Side-chain swaps in a minibinder against a bacterial DUF4376 domain-containing protein

The target is a bacterial DUF4376 domain-containing protein.

Target sequence: MSIDWTKVVTPADKFEQARERKYQEISQAYKEHVAGSVMTSLGFPMQFDMKDSLMVEGAIKIAQASGATTIYLTDAEDVTHYDIPLADAQTVLLEMSTAFAQAHAKKQLLRDDISEAQTKSDLDSISW

Starting binder sequence: MTLAEVLEEKEEELVKEYEEMIKKMKKKAGNSKKGKRLIKFTKKEFEEQLEDLKELIREVKRKEKEEKEKNQ

This is the structural model for those sequences.
């Protein structure tokens, strides 16, 4: 049996694999974090991923365009809250967007650290 | 206007912003290893984000069609 030298993984290849694994670790932790919820000032939890904020923003925009003064919001426990004044909906949107922005900023900083890492010890020091 | 139409407009805006961001990153980074890695990560992140948005739009369209048919 002979060794197929075209399949030898070099030390540089192993380091790049470690960098990619760290990126996946951080990306997964970020995804798990934003899949959660944030307690809002209206007393119910809202999912706050990008898609959740886009839906609330869209509902507000449609209500504004049609002259409606309220919308409904479905919370993170799948409970629908009716007759939410637009001002309260805008506050909830801000709370959702703030939670998302904080998670996103953390991910971006860690992503920069991963990209600049030069050693396995550098990579090992990076965590969510 | 419908929610699907609002979301489609947002998709177009995100694509344009992404394309501008990638152009700026390529100009700033040149051929540096750091720049190339950041561009790679940014592309992967955007592709996932765009697919999630497309899935959301499909679901919204499905629900809007169901509501229109239920009211007939």
């Amino acid at each position: 049996m002979s060794i197929d030298w075209t399949k030898v993984v070099t030390p540089a290849d192993k380091f790049e694999q470690a960098r990619e694994r760290k990126y996946q670790e951080i990306s997964q932790a970020y995804k798990e974090h934003v899949a959660g919820s944030v307690m809002t000032s209206l007393g119910f939890p809202m999912q706050f991923d990008m898609k959740d904020s886009l839906m609330v923003e869209g509902a507000i925009k449609i209500a504004q365009a049609s002259g409606a003064t309220t919308i409904y919001l479905t919370d993170a426990e799948d409970v629908t809250h009716y007759d939410i004044p637009l001002a309260d909906a805008q506050t909830v949107l801000l709370e959702m967007s703030t939670a998302f922005a904080q998670a996103h900023a953390k991910k971006q900083l860690l992503r920069d650290d991963i990209s600049e890492a030069q050693t396995k010890s550098d990579l090992d020091s990076i965590s969510w | 206007m419908t929610l699907a139409e609002v979301l489609e407009e947002k998709e177009e805006e995100l694509v344009k912003e992404y394309e501008e961001m990638i152009k700026k990153m390529k100009k700033k980074a040149g051929n540096s290893k750091k720049g190339k890695r950041l561009i790679k990560f940014t592309k992967k992140e955007f592709e996932e984000q765009l697919e999630d948005l497309k899935e959301l739009i499909r679901e919204v369209k499905r629900k809007e069609k169901e509501e229109k048919e239920k009211n007939q």

All structures and binding effects described here are predictions, and none has been measured.

1. E45L is predicted to reduce binding sharply relative to the starting design. In the binder's second helix, E45 forms salt bridges with target K107 and R111 and a hydrogen bond with target Y23. Leucine can make none of these, which probably explains the loss, although the mutant has no reliable bound model to inspect.

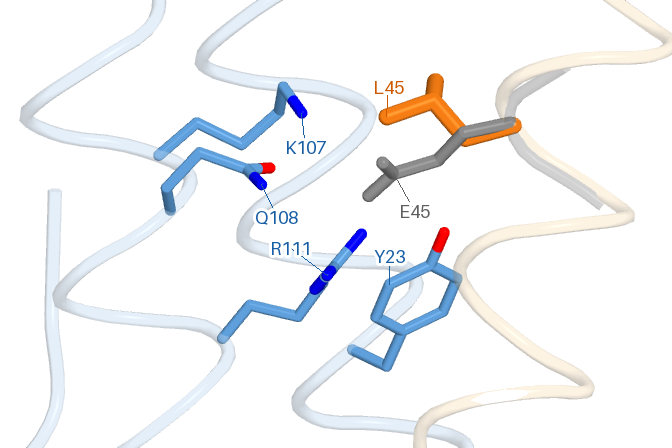
E45L beside target Y23, K107 and R111, with the old side chain gray, the new one orange and target residues blue. The close-ups each come from a single predicted structure, whose polar contacts are dashed; a bond that most other predictions lack is treated as absent in the text.

2. After R37K, the binder is expected to bind more loosely than the starting design. R37, in helix 2, lies against target R19 despite their like charges and hydrogen-bonds to the backbone of target S115. Lysine exchanges these contacts for a salt bridge with target E16. The better charge match apparently does not repay what arginine's broad guanidinium group provides.

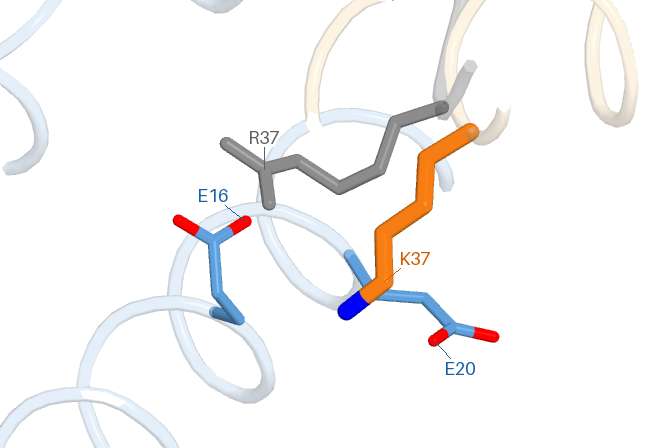
R37K with target E16 and E20.

3. Status of L3F: predicted affinity falls far below that of the starting design. In helix 1, both leucine and phenylalanine rest on target M55, G58 and I62. With the ring present, however, binder M1 loses target I62 and binder V60 loses target M55. A rigid aromatic group may fit this patch poorly and disturb the packing around it.

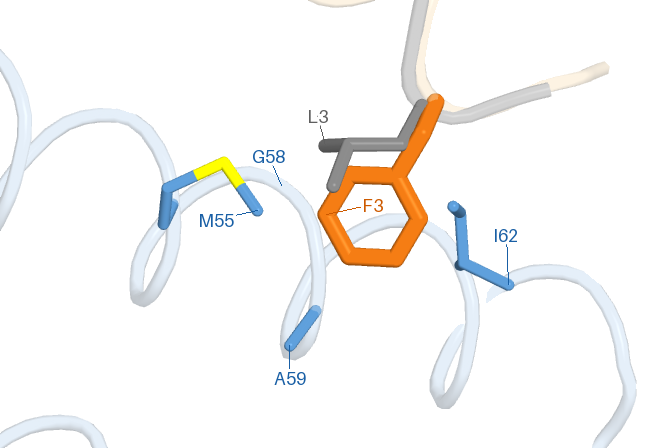
L3F with target M55, G58, A59 and I62.

4. The E45K mutant, built from the starting design, is modelled as much the weaker binder. No trustworthy pose emerges. The swap puts a positive charge where glutamate pairs with target K107 and R111, so repulsion plausibly replaces two salt bridges.

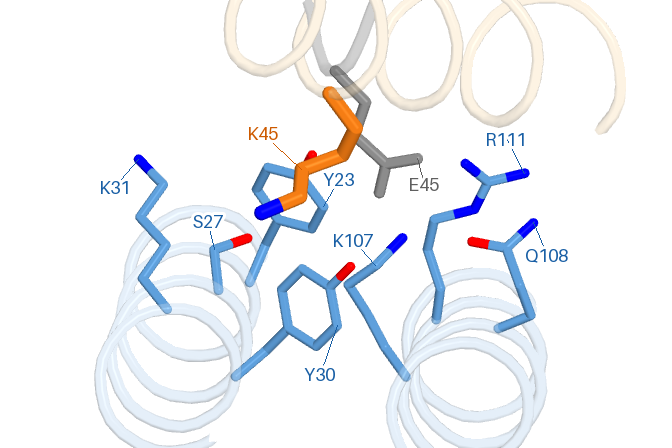
E45K among target residues including Y23, K31, K107 and R111.

5. V6I does essentially nothing to predicted binding. In helix 1, valine touches target I62, while the larger isoleucine also reaches target G58 and K61. Binder M1 meanwhile loses its contact with target I62, so the packing may simply be redistributed. V6 stays.

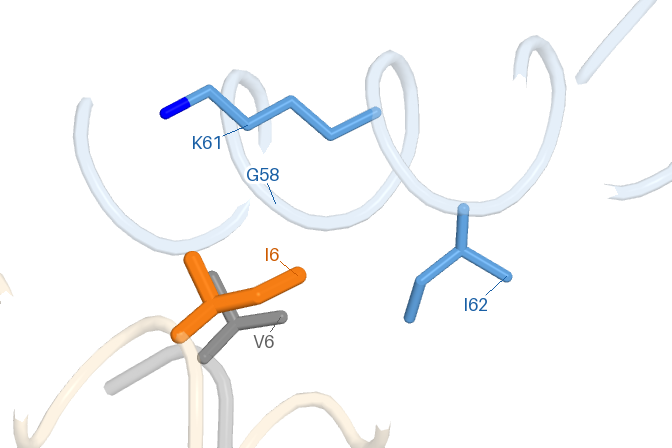
V6I with target G58, K61 and I62.

6. After K10I, the binder is predicted to hold far more loosely than the starting design. K10 does two jobs in helix 1: its hydrocarbon stem lies against target L54, and its charged tip pairs with target E57. Short, branched isoleucine lacks both the reach and the charge. Either could matter, since the mutant cannot be placed on the target with confidence.

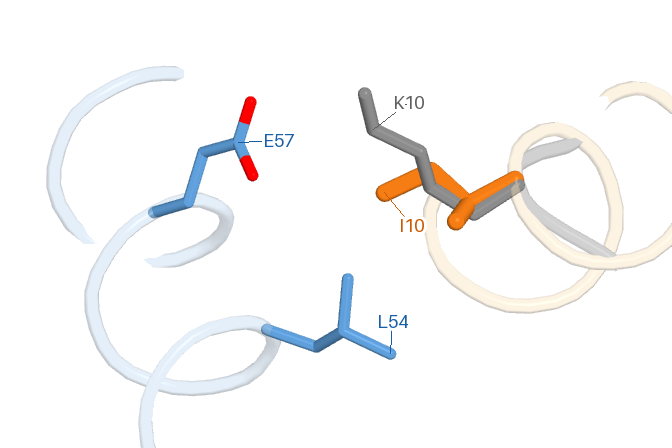
K10I with target L54 and E57.

7. Status of L38R: computed affinity improves over the starting design. Leucine at this helix 2 position touches only target S115. Arginine keeps that contact and adds a salt bridge with target D112 and a backbone hydrogen bond with target R111, while binder E45 gains packing against target K107. The new charge pair is a likely source of the gain. L38R is carried forward as the best design so far.

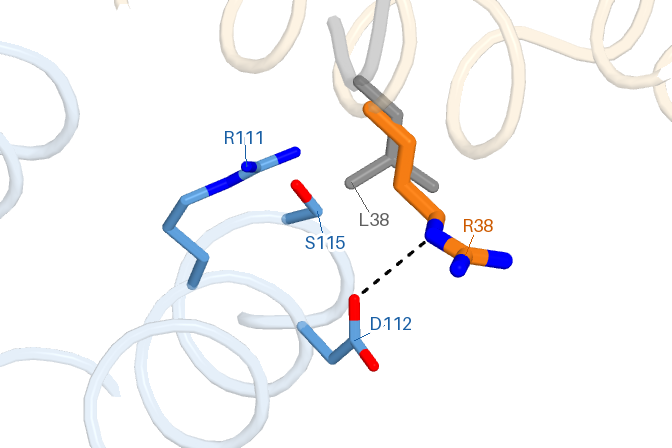
L38R with target R111, D112 and S115.

8. The F41R mutant is built on the L38R design and is predicted to be the weaker binder. F41, in helix 2, sits against target Y23, R111, I114 and S115. Arginine keeps only Y23 of these and adds a salt bridge with target E20. Binder K34 and R37 also lose packing against target E116 and R19, respectively. The ring's broad contact seems worth more than another charge pair.

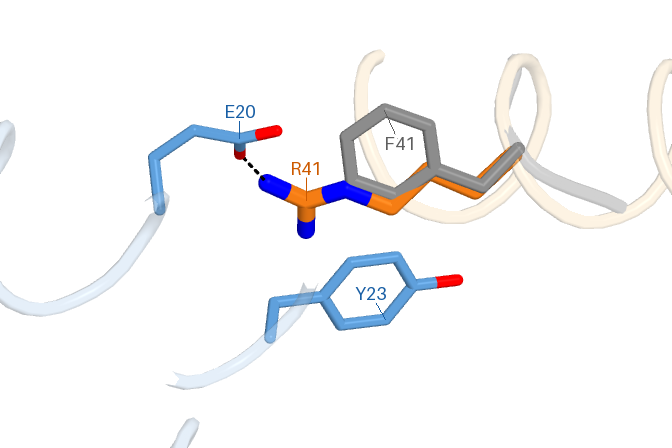
F41R with target E20 and Y23.

9. E45L, now made alongside R38, greatly reduces modelled binding relative to the best design so far. Leucine again cannot form glutamate's salt bridges with target K107 and R111, and the bound arrangement is again uncertain. The added salt bridge at binder position 38 does not appear to compensate.

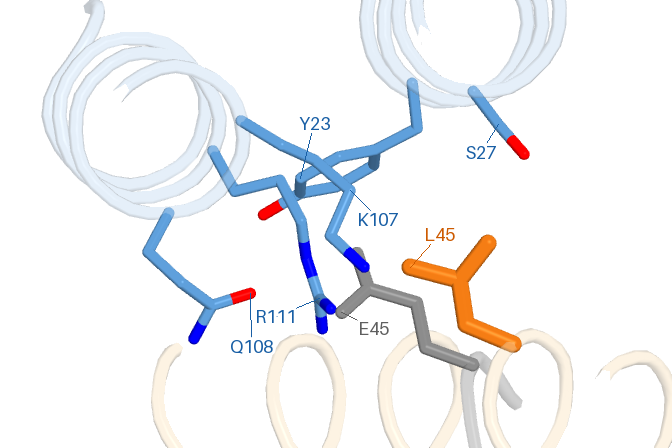
E45L with target Y23, S27, K107, Q108 and R111.

10. After L7V, the binder is expected to bind much more loosely than the best design so far. L7 reaches from helix 1 to target L54, whereas valine, one carbon shorter, makes no lasting contact with the target. Hydrophobic character alone seems insufficient without the length to span the gap. Valine's lower helix propensity may add to the cost.

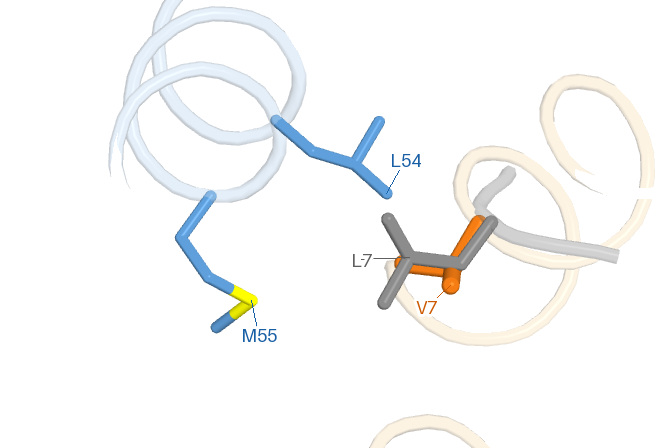
L7V with target L54 and M55.

11. Status of R37K on the L38R background: predicted affinity is diminished. Lysine pairs with target E20 and touches target Y23, giving up arginine's packing against target R19 and S115 and its hydrogen bond to the S115 backbone. Binder R38 also loses its backbone hydrogen bond with target R111. In both backgrounds lysine finds an acidic partner yet fares worse, suggesting that arginine's own contacts matter more.

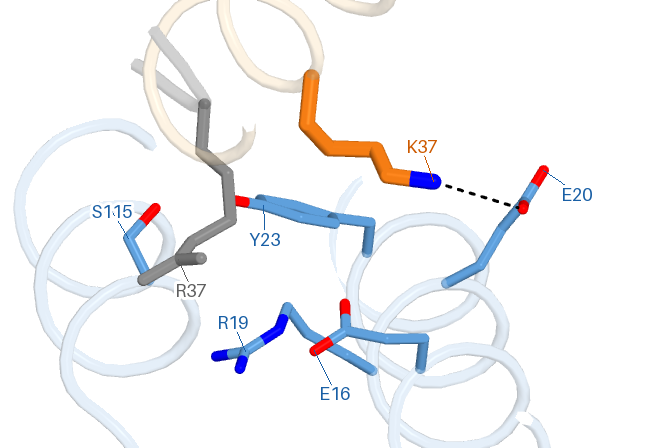
R37K with target E16, R19, E20, Y23 and S115.

12. The E45I mutant, made from the best design so far, is by far the weaker binder in the calculation. No dependable complex is available to examine. Like leucine, isoleucine offers only hydrocarbon to the positive charges of target K107 and R111, so the missing carboxylate is the probable cause.

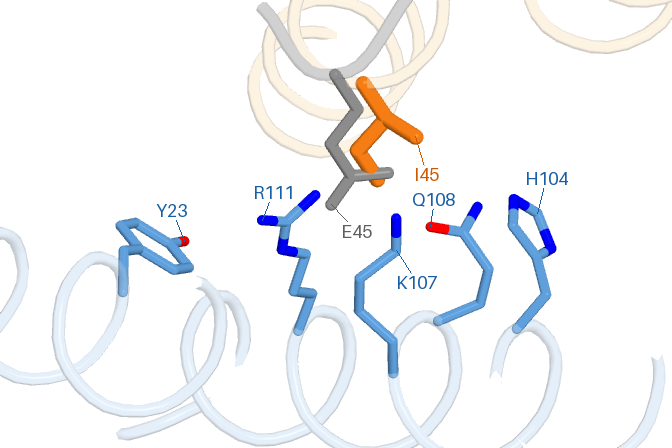
E45I with target Y23, H104, K107, Q108 and R111.

13. E45D leaves predicted binding about level with the best design so far. Aspartate is shorter but keeps both salt bridges, to target K107 and R111, and hydrogen-bonds to target Y23. Glutamate's packing against the two basic residues goes, as does the backbone hydrogen bond between binder R38 and target R111. Charge appears to count for more than length here. With no clear gain, E45 stays.

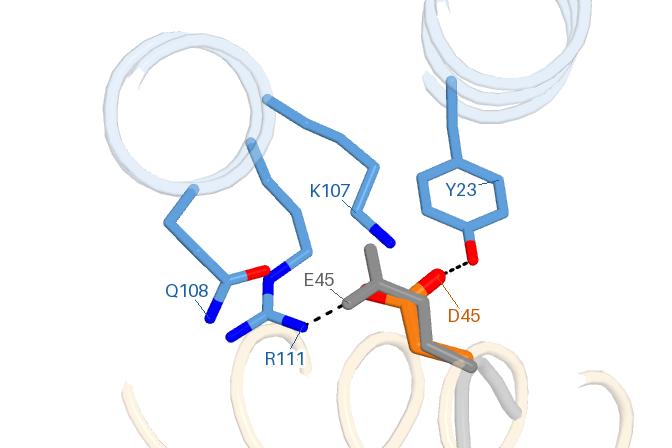
E45D with target Y23, K107, Q108 and R111.

14. After E48V, the binder is expected to bind much as before. E48, in helix 2, forms a salt bridge with target K31, while valine has no persistent partner. Elsewhere, binder K10 pairs with target E57 and binder E45 hydrogen-bonds to target Y23. The lost bridge may contribute little, or these gains may offset it. The swap is not kept.

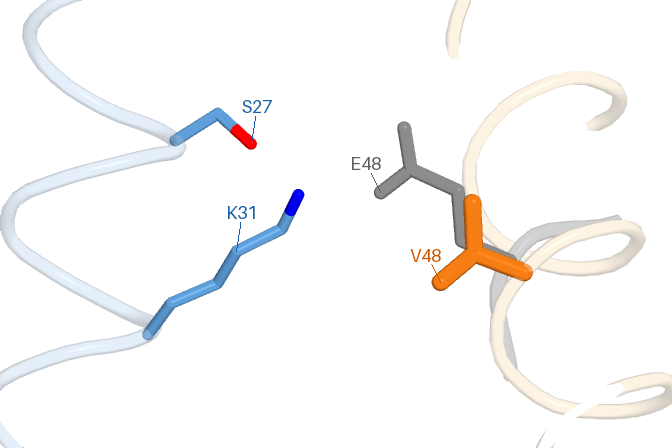
E48V with target S27 and K31.

15. Status of E45Y: modelled affinity drops steeply against the best design so far. Tyrosine can form hydrogen bonds, but it is bulky and neutral, and the mutant's position on the target remains unresolved. A hydroxyl group is apparently no substitute for a negative charge beside target K107 and R111.

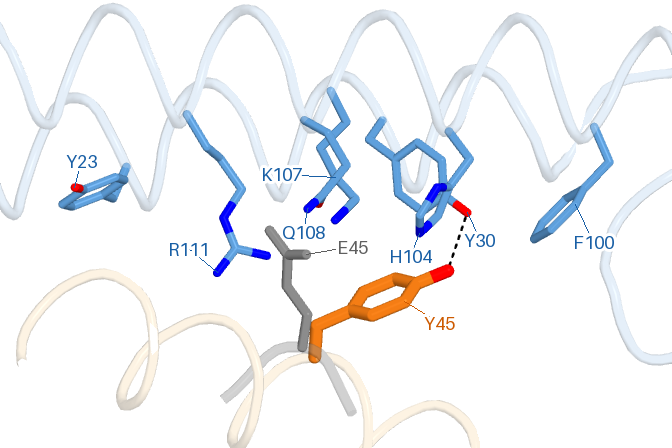
E45Y among target residues including Y23, H104, K107 and R111.

16. The L3M mutant is built from the best design so far and is predicted to be the stronger binder. Methionine keeps leucine's contacts with target M55, G58 and I62 and also reaches target A59. Its flexible, unbranched chain can probably follow this surface in a way that phenylalanine's ring cannot. L3M/L38R becomes the best design so far.

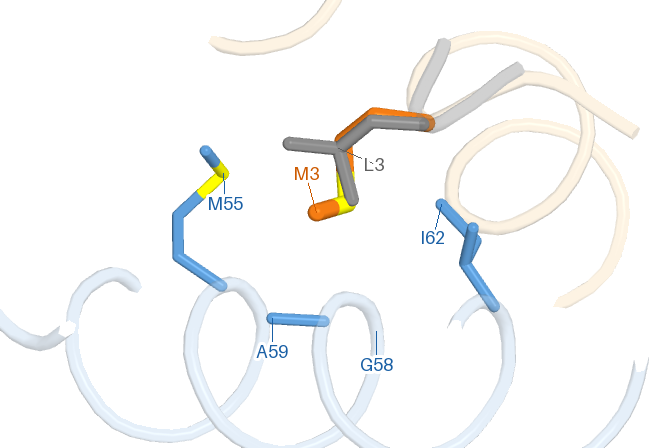
L3M with target M55, G58, A59 and I62.

17. V60N makes essentially no difference to the computed binding of L3M/L38R. Valine and asparagine both touch target M55 from the far end of helix 2, suggesting that this contact tolerates a small polar group. Binder E45 gains a hydrogen bond with target H104 and loses packing against target R111. V60 is retained.

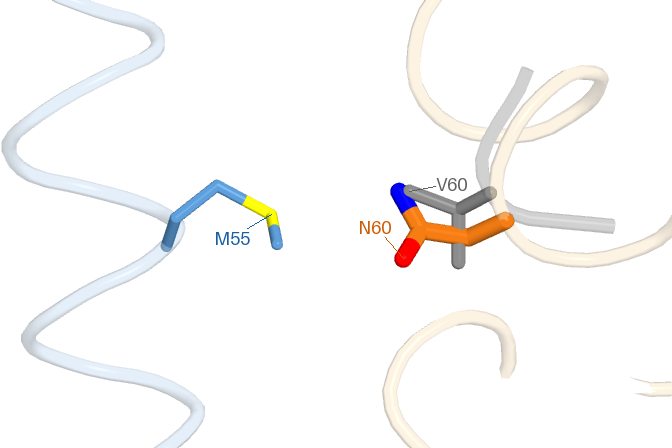
V60N with target M55.

18. After K40Q, the binder is predicted to bind about as well as the best design so far. In that design, K40 on helix 2 only grazes target E20, and glutamine makes no stable contact in its place. There seems to be little interaction to lose, and the swap is set aside.

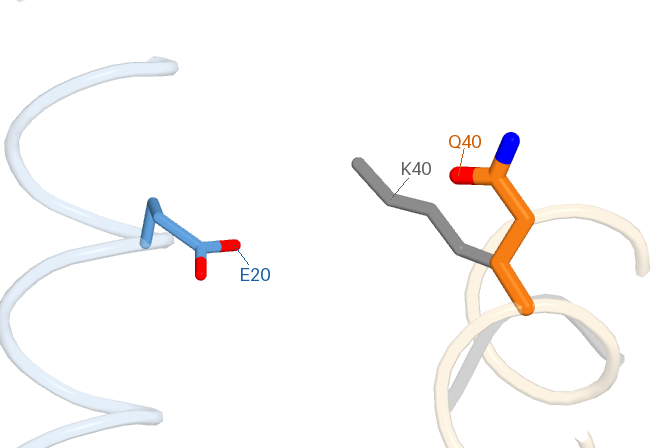
K40Q with target E20.

19. Status of L53M: predicted affinity is roughly unchanged. L53, in helix 2, scarcely reaches target L54, whereas methionine settles against it. The contacts do not explain why the closer packing brings no clear benefit. L53 stays.

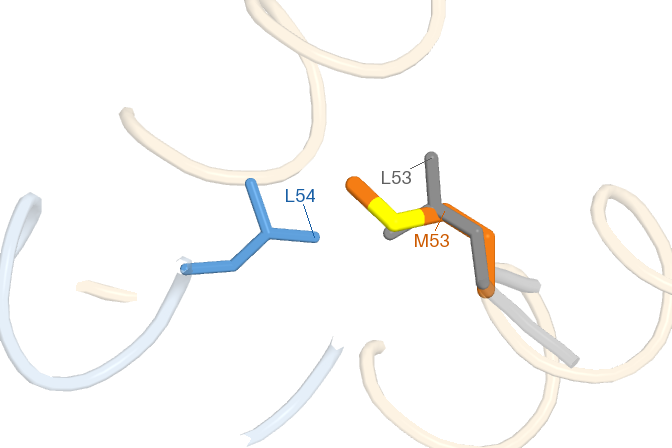
L53M with target L54.

The best design overall is L3M/L38R, which has a confidently modelled interface and is predicted to bind better than the starting design.

Final binder sequence: MTMAEVLEEKEEELVKEYEEMIKKMKKKAGNSKKGKRRIKFTKKEFEEQLEDLKELIREVKRKEKEEKEKNQ

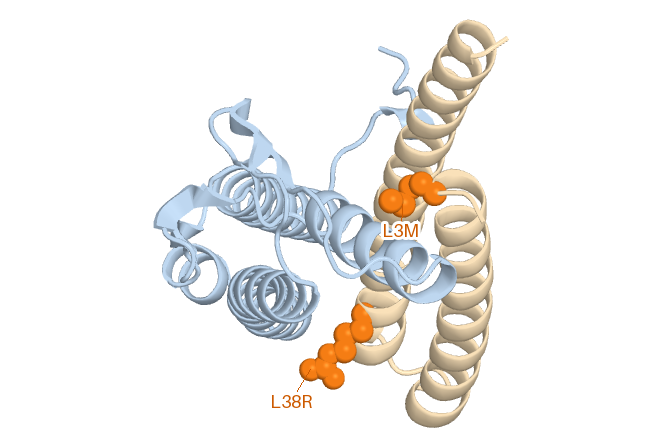
The whole final complex, with the target pale blue, the binder pale orange and the L3M/L38R side chains as orange spheres.

The predictions favor a binder that engages two regions of this target. The first is largely charged, and its clearest requirement is an acid at binder position 45, facing target K107 and R111. Glutamate or aspartate serves, while leucine, isoleucine, tyrosine and lysine all carry large predicted penalties. Nearby, the models prefer arginine to leucine at binder position 38, where it pairs with target D112 and, in the final complex, E116. They also prefer arginine to lysine at binder position 37, by the target S115 backbone, and phenylalanine to arginine at binder position 41, against target Y23 and R111. Trading the contacts at these last two positions for a new salt bridge is disfavored.

The second region is the mostly nonpolar surface formed by target L54, M55, G58, A59 and I62. Here the predictions favor side chains with reach and a suitable shape: flexible methionine at binder position 3, leucine at 7, and lysine at 10, whose stem covers target L54 and whose tip can meet target E57. Phenylalanine at 3, valine at 7 and isoleucine at 10 are best avoided. Binder positions 6, 40, 48, 53 and 60 each tolerate the one swap tried, with no clear change in predicted binding.